Redesigning a minibinder against ribosomal protein bL17

The target is the bacterial large ribosomal subunit protein bL17: MRHKNTTKKLDREKAPRKAMLENLATSLVLYEKIVTTEAKAKTMKPLVEKLITRSKIKSVHNKQQLSQIVPDKKAVQKLLDVLGPRYKERAGGYTRIIKVGPRQGDGAKMVQIELV

The starting binder has 69 residues: EEPLVAFLDPEASADDLEAILKAFADEITPEQREQFREKFREAKKKAPPDEDLIFVIDKKGVSPERIKQ

Backbone model:
């Protein structure tokens, strides 16, 4: 415990959270192409690439490790059965980020993140 | 074949929605655009204020999606 955490529920903290990143990664695994903010896409990218790297070896240990990060059983199964084999010969770079529209109001930049 | 999926945070505005619709005008039909607007409006009224908004857009229409842990 480094400090007390007594003030967070009422404030508008929008920092990426572990649960949000897990849902983003799950969405990308299942749908292979999603539109989201640039901040979310950049944050989730290394997580998804780590998941794909781990999924290349189909074992009980790796399935358990994937399940701890990706709570959706269909997504874990797709990682092991589809994505791992698909990217087996590629050493990284499994996702790309594409800008979709820079100027609407003063809001966040929207991007498309997709599996290569 | 593959659906378009939009992952928006709870503070996404109608302007953000219109930017997506404009960027993907060639990939979605006028009917899908109308459904997206309708579903977005409904979700903004009904969803918890801190829950991310996920929409799946495919040949069947536009539907909200929840990913549970």

At the site, the binder's first strand forms backbone hydrogen bonds with target V35, while its first helix rests against target V35, V100 and M110. Nearby, target Y31 offers an aromatic surface and K40 a positive charge. All structures and binding effects here are computed predictions, not measurements. Each round changes the baseline, the best design so far.

Round 1 tries V56I+Q69K. Binder V56, in the second strand, rests on target Y31, and the terminal Q69 grazes target P71. How does this pair affect the bound state?

Result: Its predicted stability is about the same, so the baseline stays. The pose shifts, but each new side chain makes much the same contact as the old.

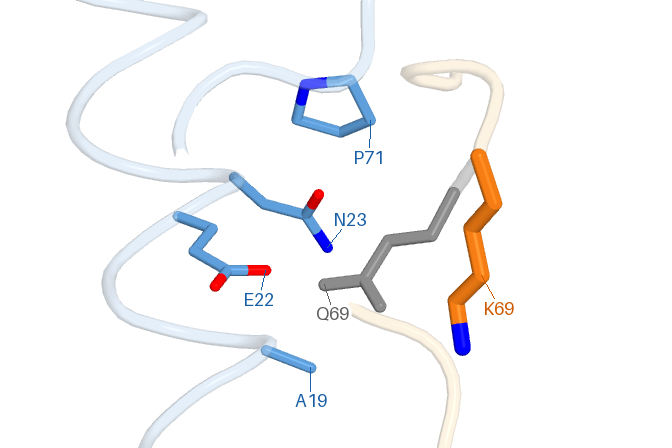
Q69K beside target A19, E22, N23 and P71, with the old side chain gray, the new one orange and target residues blue. Only one of the repeated predictions is pictured each time, with dashes for its possible hydrogen bonds; the text goes by what most predictions agree on, which may be fewer bonds.

Round 2 tries I20V in the first helix, where I20 lies against target V35 and M110. Is a colleague right to expect poorer binding?

Result: No, predicted binding is comparable, and the baseline stands. The shorter valine loses target M110, but binder A19 picks up that contact, perhaps compensating.

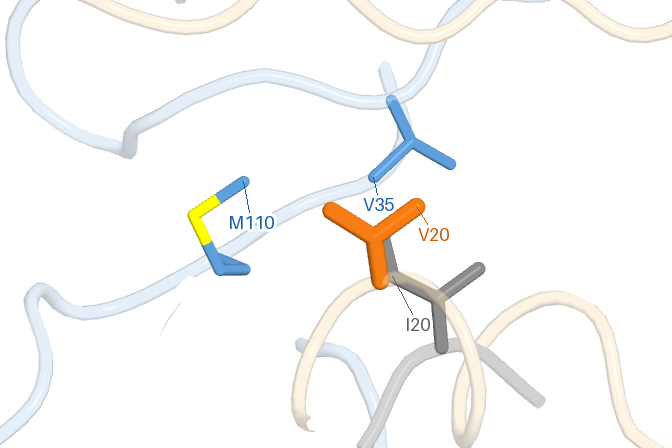
I20V with target V35 and M110.

Round 3 tries R66F in the third strand, where R66 has no lasting contact with the target. Is it likely to hurt the interaction?

Result: No, it is predicted to help, and it enters the baseline. F66 has no steady partner either, but the pose shifts, bringing binder F7 onto target M20 and binder A19 onto target M110. The benefit seems indirect.

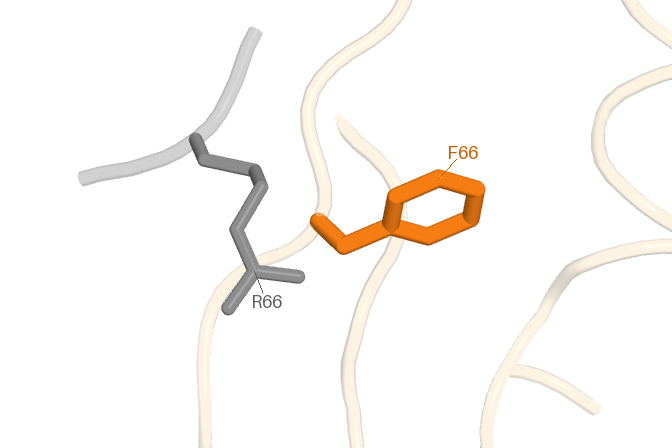
R66F, with the old binder laid onto the new pose and no target residue close enough to draw.

Round 4 tries A6F in the first strand, where A6 just brushes target V35. Does it bring stronger binding?

Result: No, modelled binding weakens. F6 presses on V35, but the pose moves. Binder F7 loses target M20 and K40, and binder A19 loses target M110, although binder F24 gains target V100. The ring may disturb the surrounding fit.

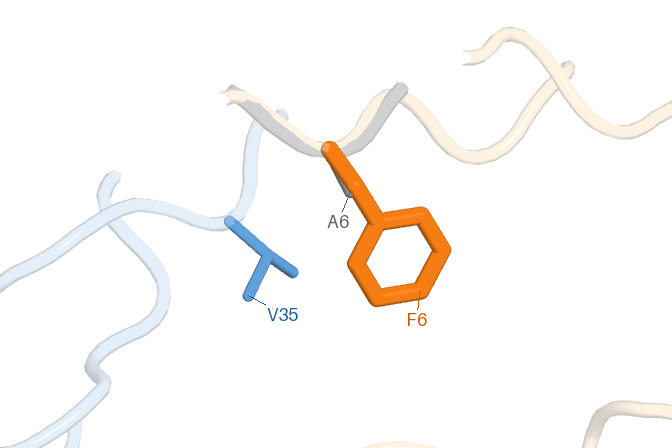
A6F with target V35.

Round 5 tries Q69Y at the tail, where Q69 now skims target R17, A19 and M20. If the budget covers only improved binders, does this one qualify?

Result: It doesn't; predicted binding goes down. The variant cannot be placed reliably, so its contacts offer no explanation.

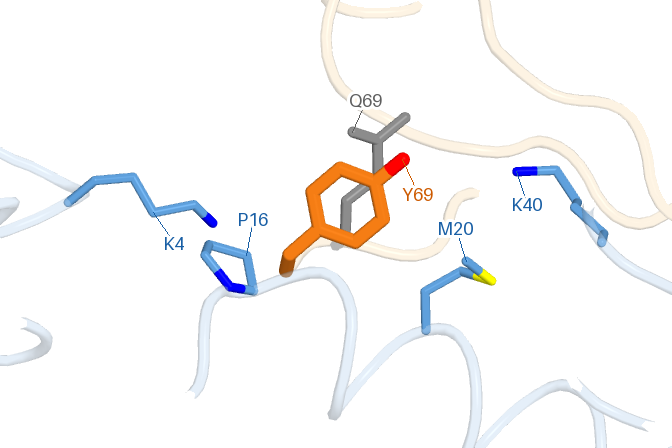
Q69Y laid onto the earlier design's pose, with target K4, P16, M20 and K40.

Round 6 tries V56L, where V56 now only grazes target Y31. What happens to the bound state?

Result: It is predicted to be destabilised. L56 sits against Y31, but binder F7 loses target M20, and the salt bridge from binder E27 to target K33 disappears. These losses may outweigh the local gain.

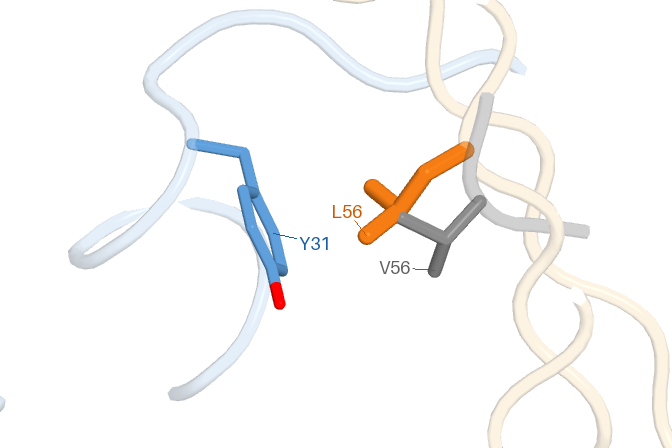
V56L with target Y31.

Round 7 tries E2L in the opening loop, where E2 has no steady target partner. A colleague suspects that it binds more poorly. Does it?

Result: No, it is predicted to bind more strongly and is carried forward. L2 settles against target Y31 and E32, though binder F7 loses target M20. Leucine probably supplies useful nonpolar surface, and removing a negative charge near E32 may also help.

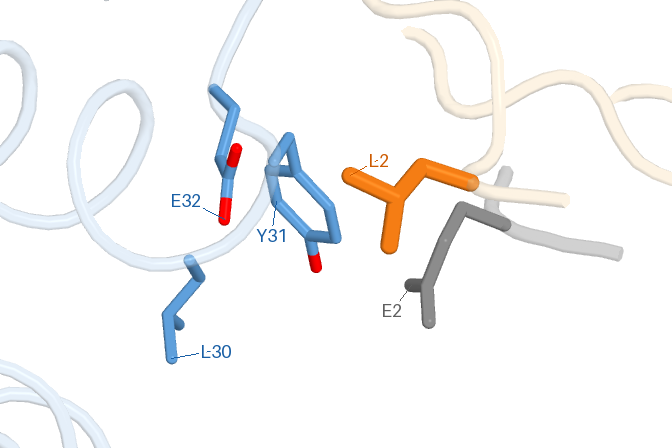
E2L with target L30, Y31 and E32.

Round 8 tries F7L+V56I. In the first strand, F7 contacts target N23, L24 and K40, and its backbone hydrogen-bonds to target V35 and T36. Binder V56 brushes target Y31. Is the pair likely to do harm?

Result: No, it is expected to help and becomes the baseline. L7 keeps all those interactions except N23, and I56 rests on Y31 while binder L2 leaves it. Binder Q69 gains target M20. The aliphatic side chains may fit better together, but neither can take sole credit.

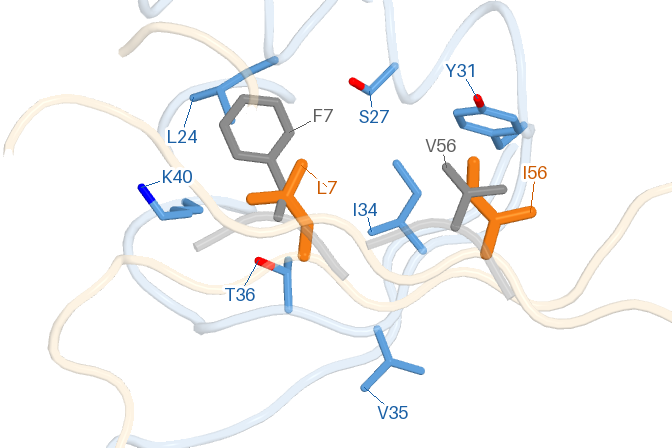
F7L+V56I with target L24, S27, Y31, I34, V35, T36 and K40.

Round 9 tries Q69F, with Q69 now lying against target M20. Does binding strengthen?

Result: No, computed binding weakens. F69 also lies against M20, so the contacts leave the decline unexplained.

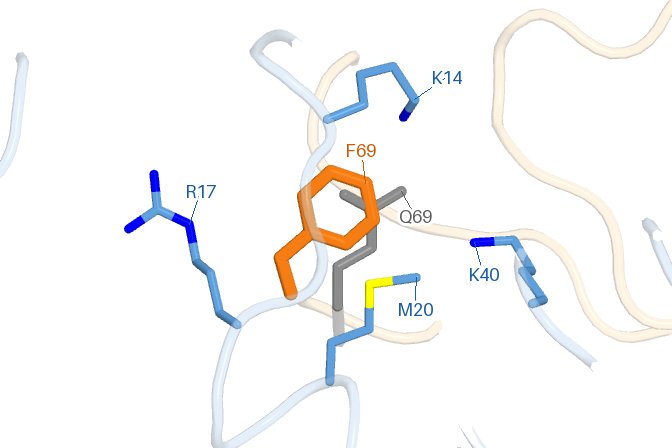
Q69F with target K14, R17, M20 and K40.

Round 10 tries S13T+D16M. Loop residue S13 skims target G107. In the first helix, D16 hydrogen-bonds to the backbone of target A108 and touches target M110. Does the pair earn a place in a budget reserved for improvements?

Result: It does; predicted binding goes up, and both changes are kept. T13 has no steady contact, while M16 trades the hydrogen bond for packing against A108 and M110. Methionine plausibly suits this nonpolar patch, though neither change is tested alone.

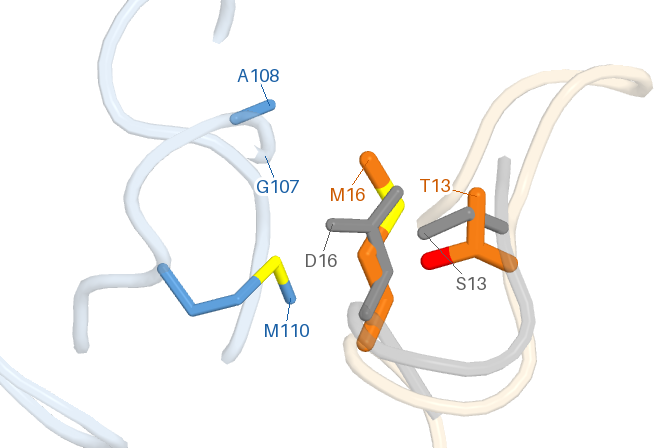
S13T+D16M with target G107, A108 and M110.

Round 11 tries V5F+L8F in the first strand. V5 touches target Y31 and I34 and pairs with the backbone of target V35, while L8 meets target M110. How does the bound state respond?

Result: It is predicted to be greatly destabilised, and no dependable pose emerges. One or both rings may be too bulky to allow the strand pairing.

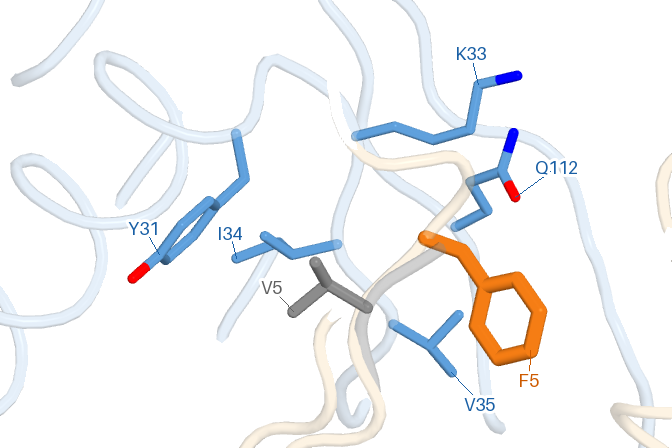
V5F with target Y31, K33, I34, V35 and Q112.

Round 12 tries K46E in the second helix, where K46 makes no consistent target contact. Would you agree with a colleague who expects weaker binding?

Result: Modelled binding is comparable, and the baseline stays. E46 also lacks a partner, which probably explains why reversing the charge matters little.

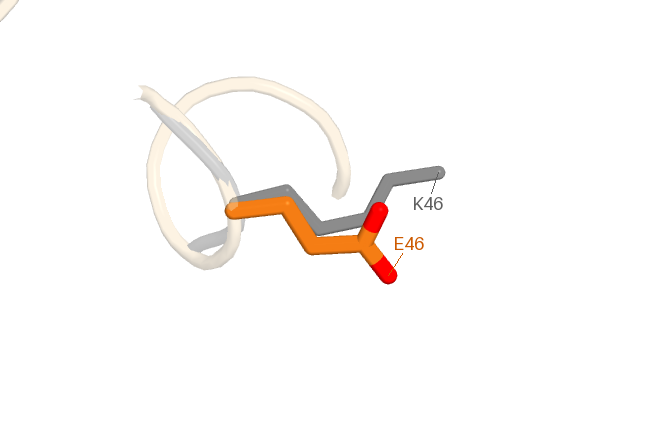
K46E, with no target residue near enough to show.

Round 13 tries A6V, where A6 still lightly touches target V35. Is this likely to hurt?

Result: Yes, it is predicted to hurt. V6 still only grazes V35. Binder F24 gains target V100, but binder L2, P3 and M16 lose target E32, Y31 and M110, respectively. Even modest bulk here seems to unsettle other contacts.

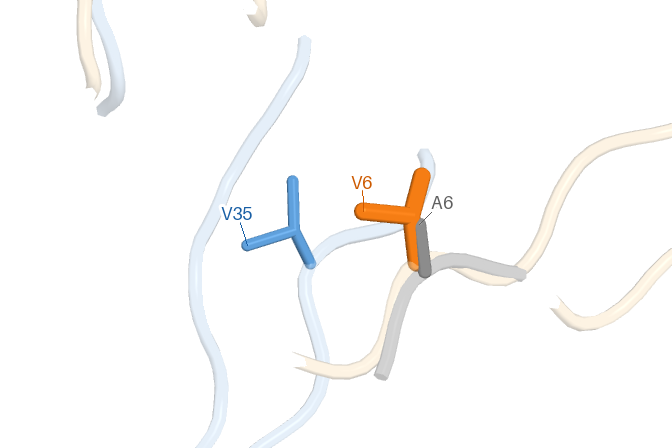
A6V with target V35.

Round 14 tries P64V in the third strand, where P64 has no regular target partner. Does it produce stronger binding?

Result: No, predicted binding roughly matches the baseline, which stays. V64 finds no partner either, and binder I56 loses target Y31 at no evident cost.

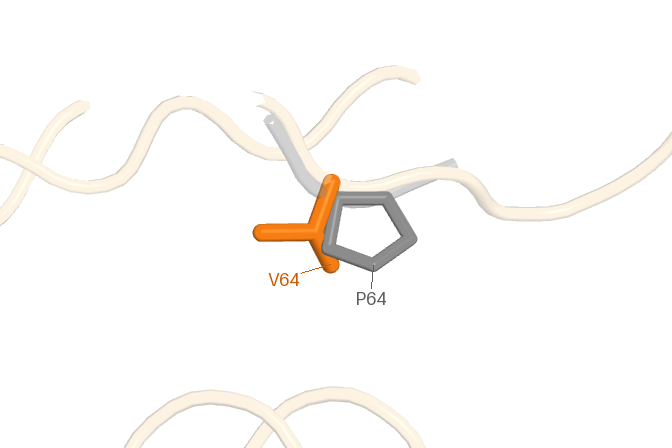
P64V, with no target residue within drawing range.

Round 15 tries P3R+M16W. Loop residue P3 rests on target Y31, and M16 on target A108 and M110. With funds only for better binders, would this one qualify?

Result: It wouldn't; predicted binding falls sharply, with no trustworthy pose. Arginine may lose proline's fit against the aromatic ring, or tryptophan may crowd its patch, but the effects cannot be separated.

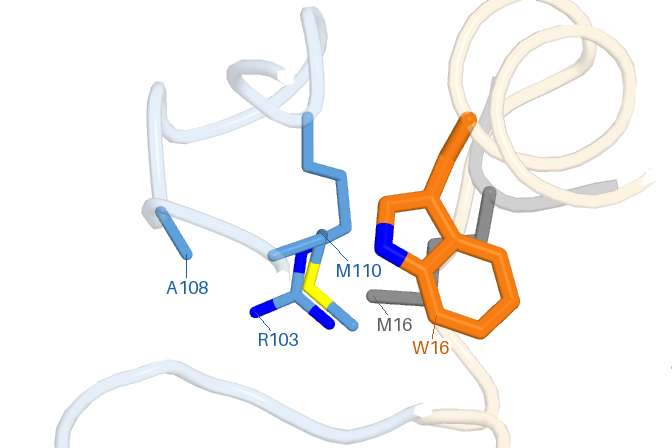
M16W with target R103, A108 and M110.

Round 16 tries K68P in the third strand, where the backbone of K68 hydrogen-bonds to target N23. What is the effect on the bound state?

Result: It is essentially unaltered in the prediction, so K68 stays. Proline preserves the bond, suggesting that the backbone matters more here than the side chain.

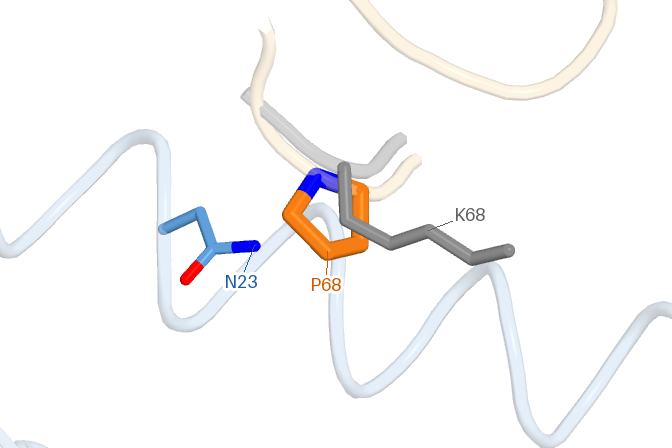
K68P with target N23.

Round 17 tries A6I+A23L. A6 brushes target V35, and A23, in the first helix, sits against target V100. Is a colleague right to suspect poorer binding?

Result: Yes, predicted binding is far weaker. The new residues keep those contacts and binder D52 gains target K40, but binder L2, P3 and A19 lose target E32, Y31 and M110, respectively. This resembles the earlier enlargements at position 6, although A23L may contribute.

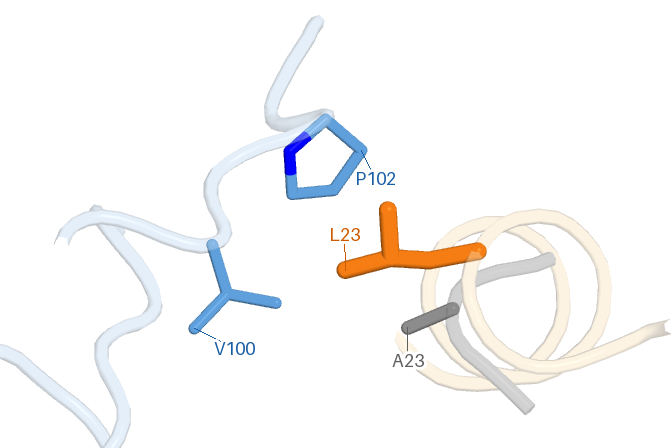
A23L with target V100 and P102, the old binder laid onto the new pose.

The best design carries E2L+F7L+S13T+D16M+V56I+R66F. It has a confidently modelled interface and is predicted to bind far better than the start: ELPLVALLDPEATADMLEAILKAFADEITPEQREQFREKFREAKKKAPPDEDLIFIIDKKGVSPEFIKQ

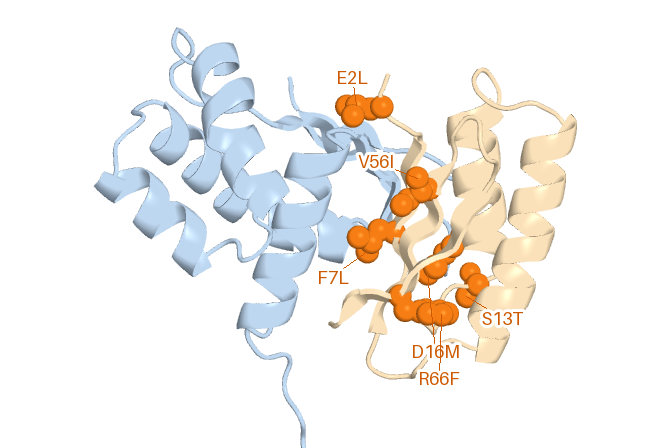
The final complex, with the target pale blue, the binder pale orange and side chains that differ from the start as orange spheres.

The predictions favor a binder strand that hydrogen-bonds to target V35 and T36 and carries medium-sized aliphatic side chains: V5 against target Y31 and I34, L7 against target L24 and K40, and L8 against target M110. Binder P3, I54 and I56 add nonpolar surface around target Y31, and leucine is preferred to glutamate at position 2, beside target E32.

They also favor a nonpolar helix face, with binder M16, A19, I20, A23 and F24 covering target A108, M110, V35 and V100. Acidic binder residues E27 and D52 form salt bridges with target K33 and K40, and the backbone at binder position 68 bonds to target N23. Phenylalanine at 66 appears to help indirectly.

The predictions argue against enlarging binder A6, placing leucine at 56 or putting an aromatic residue at 69, and strongly against V5F+L8F, P3R+M16W and A6I+A23L. Avoid adding bulk for one closer contact when it costs the packing elsewhere.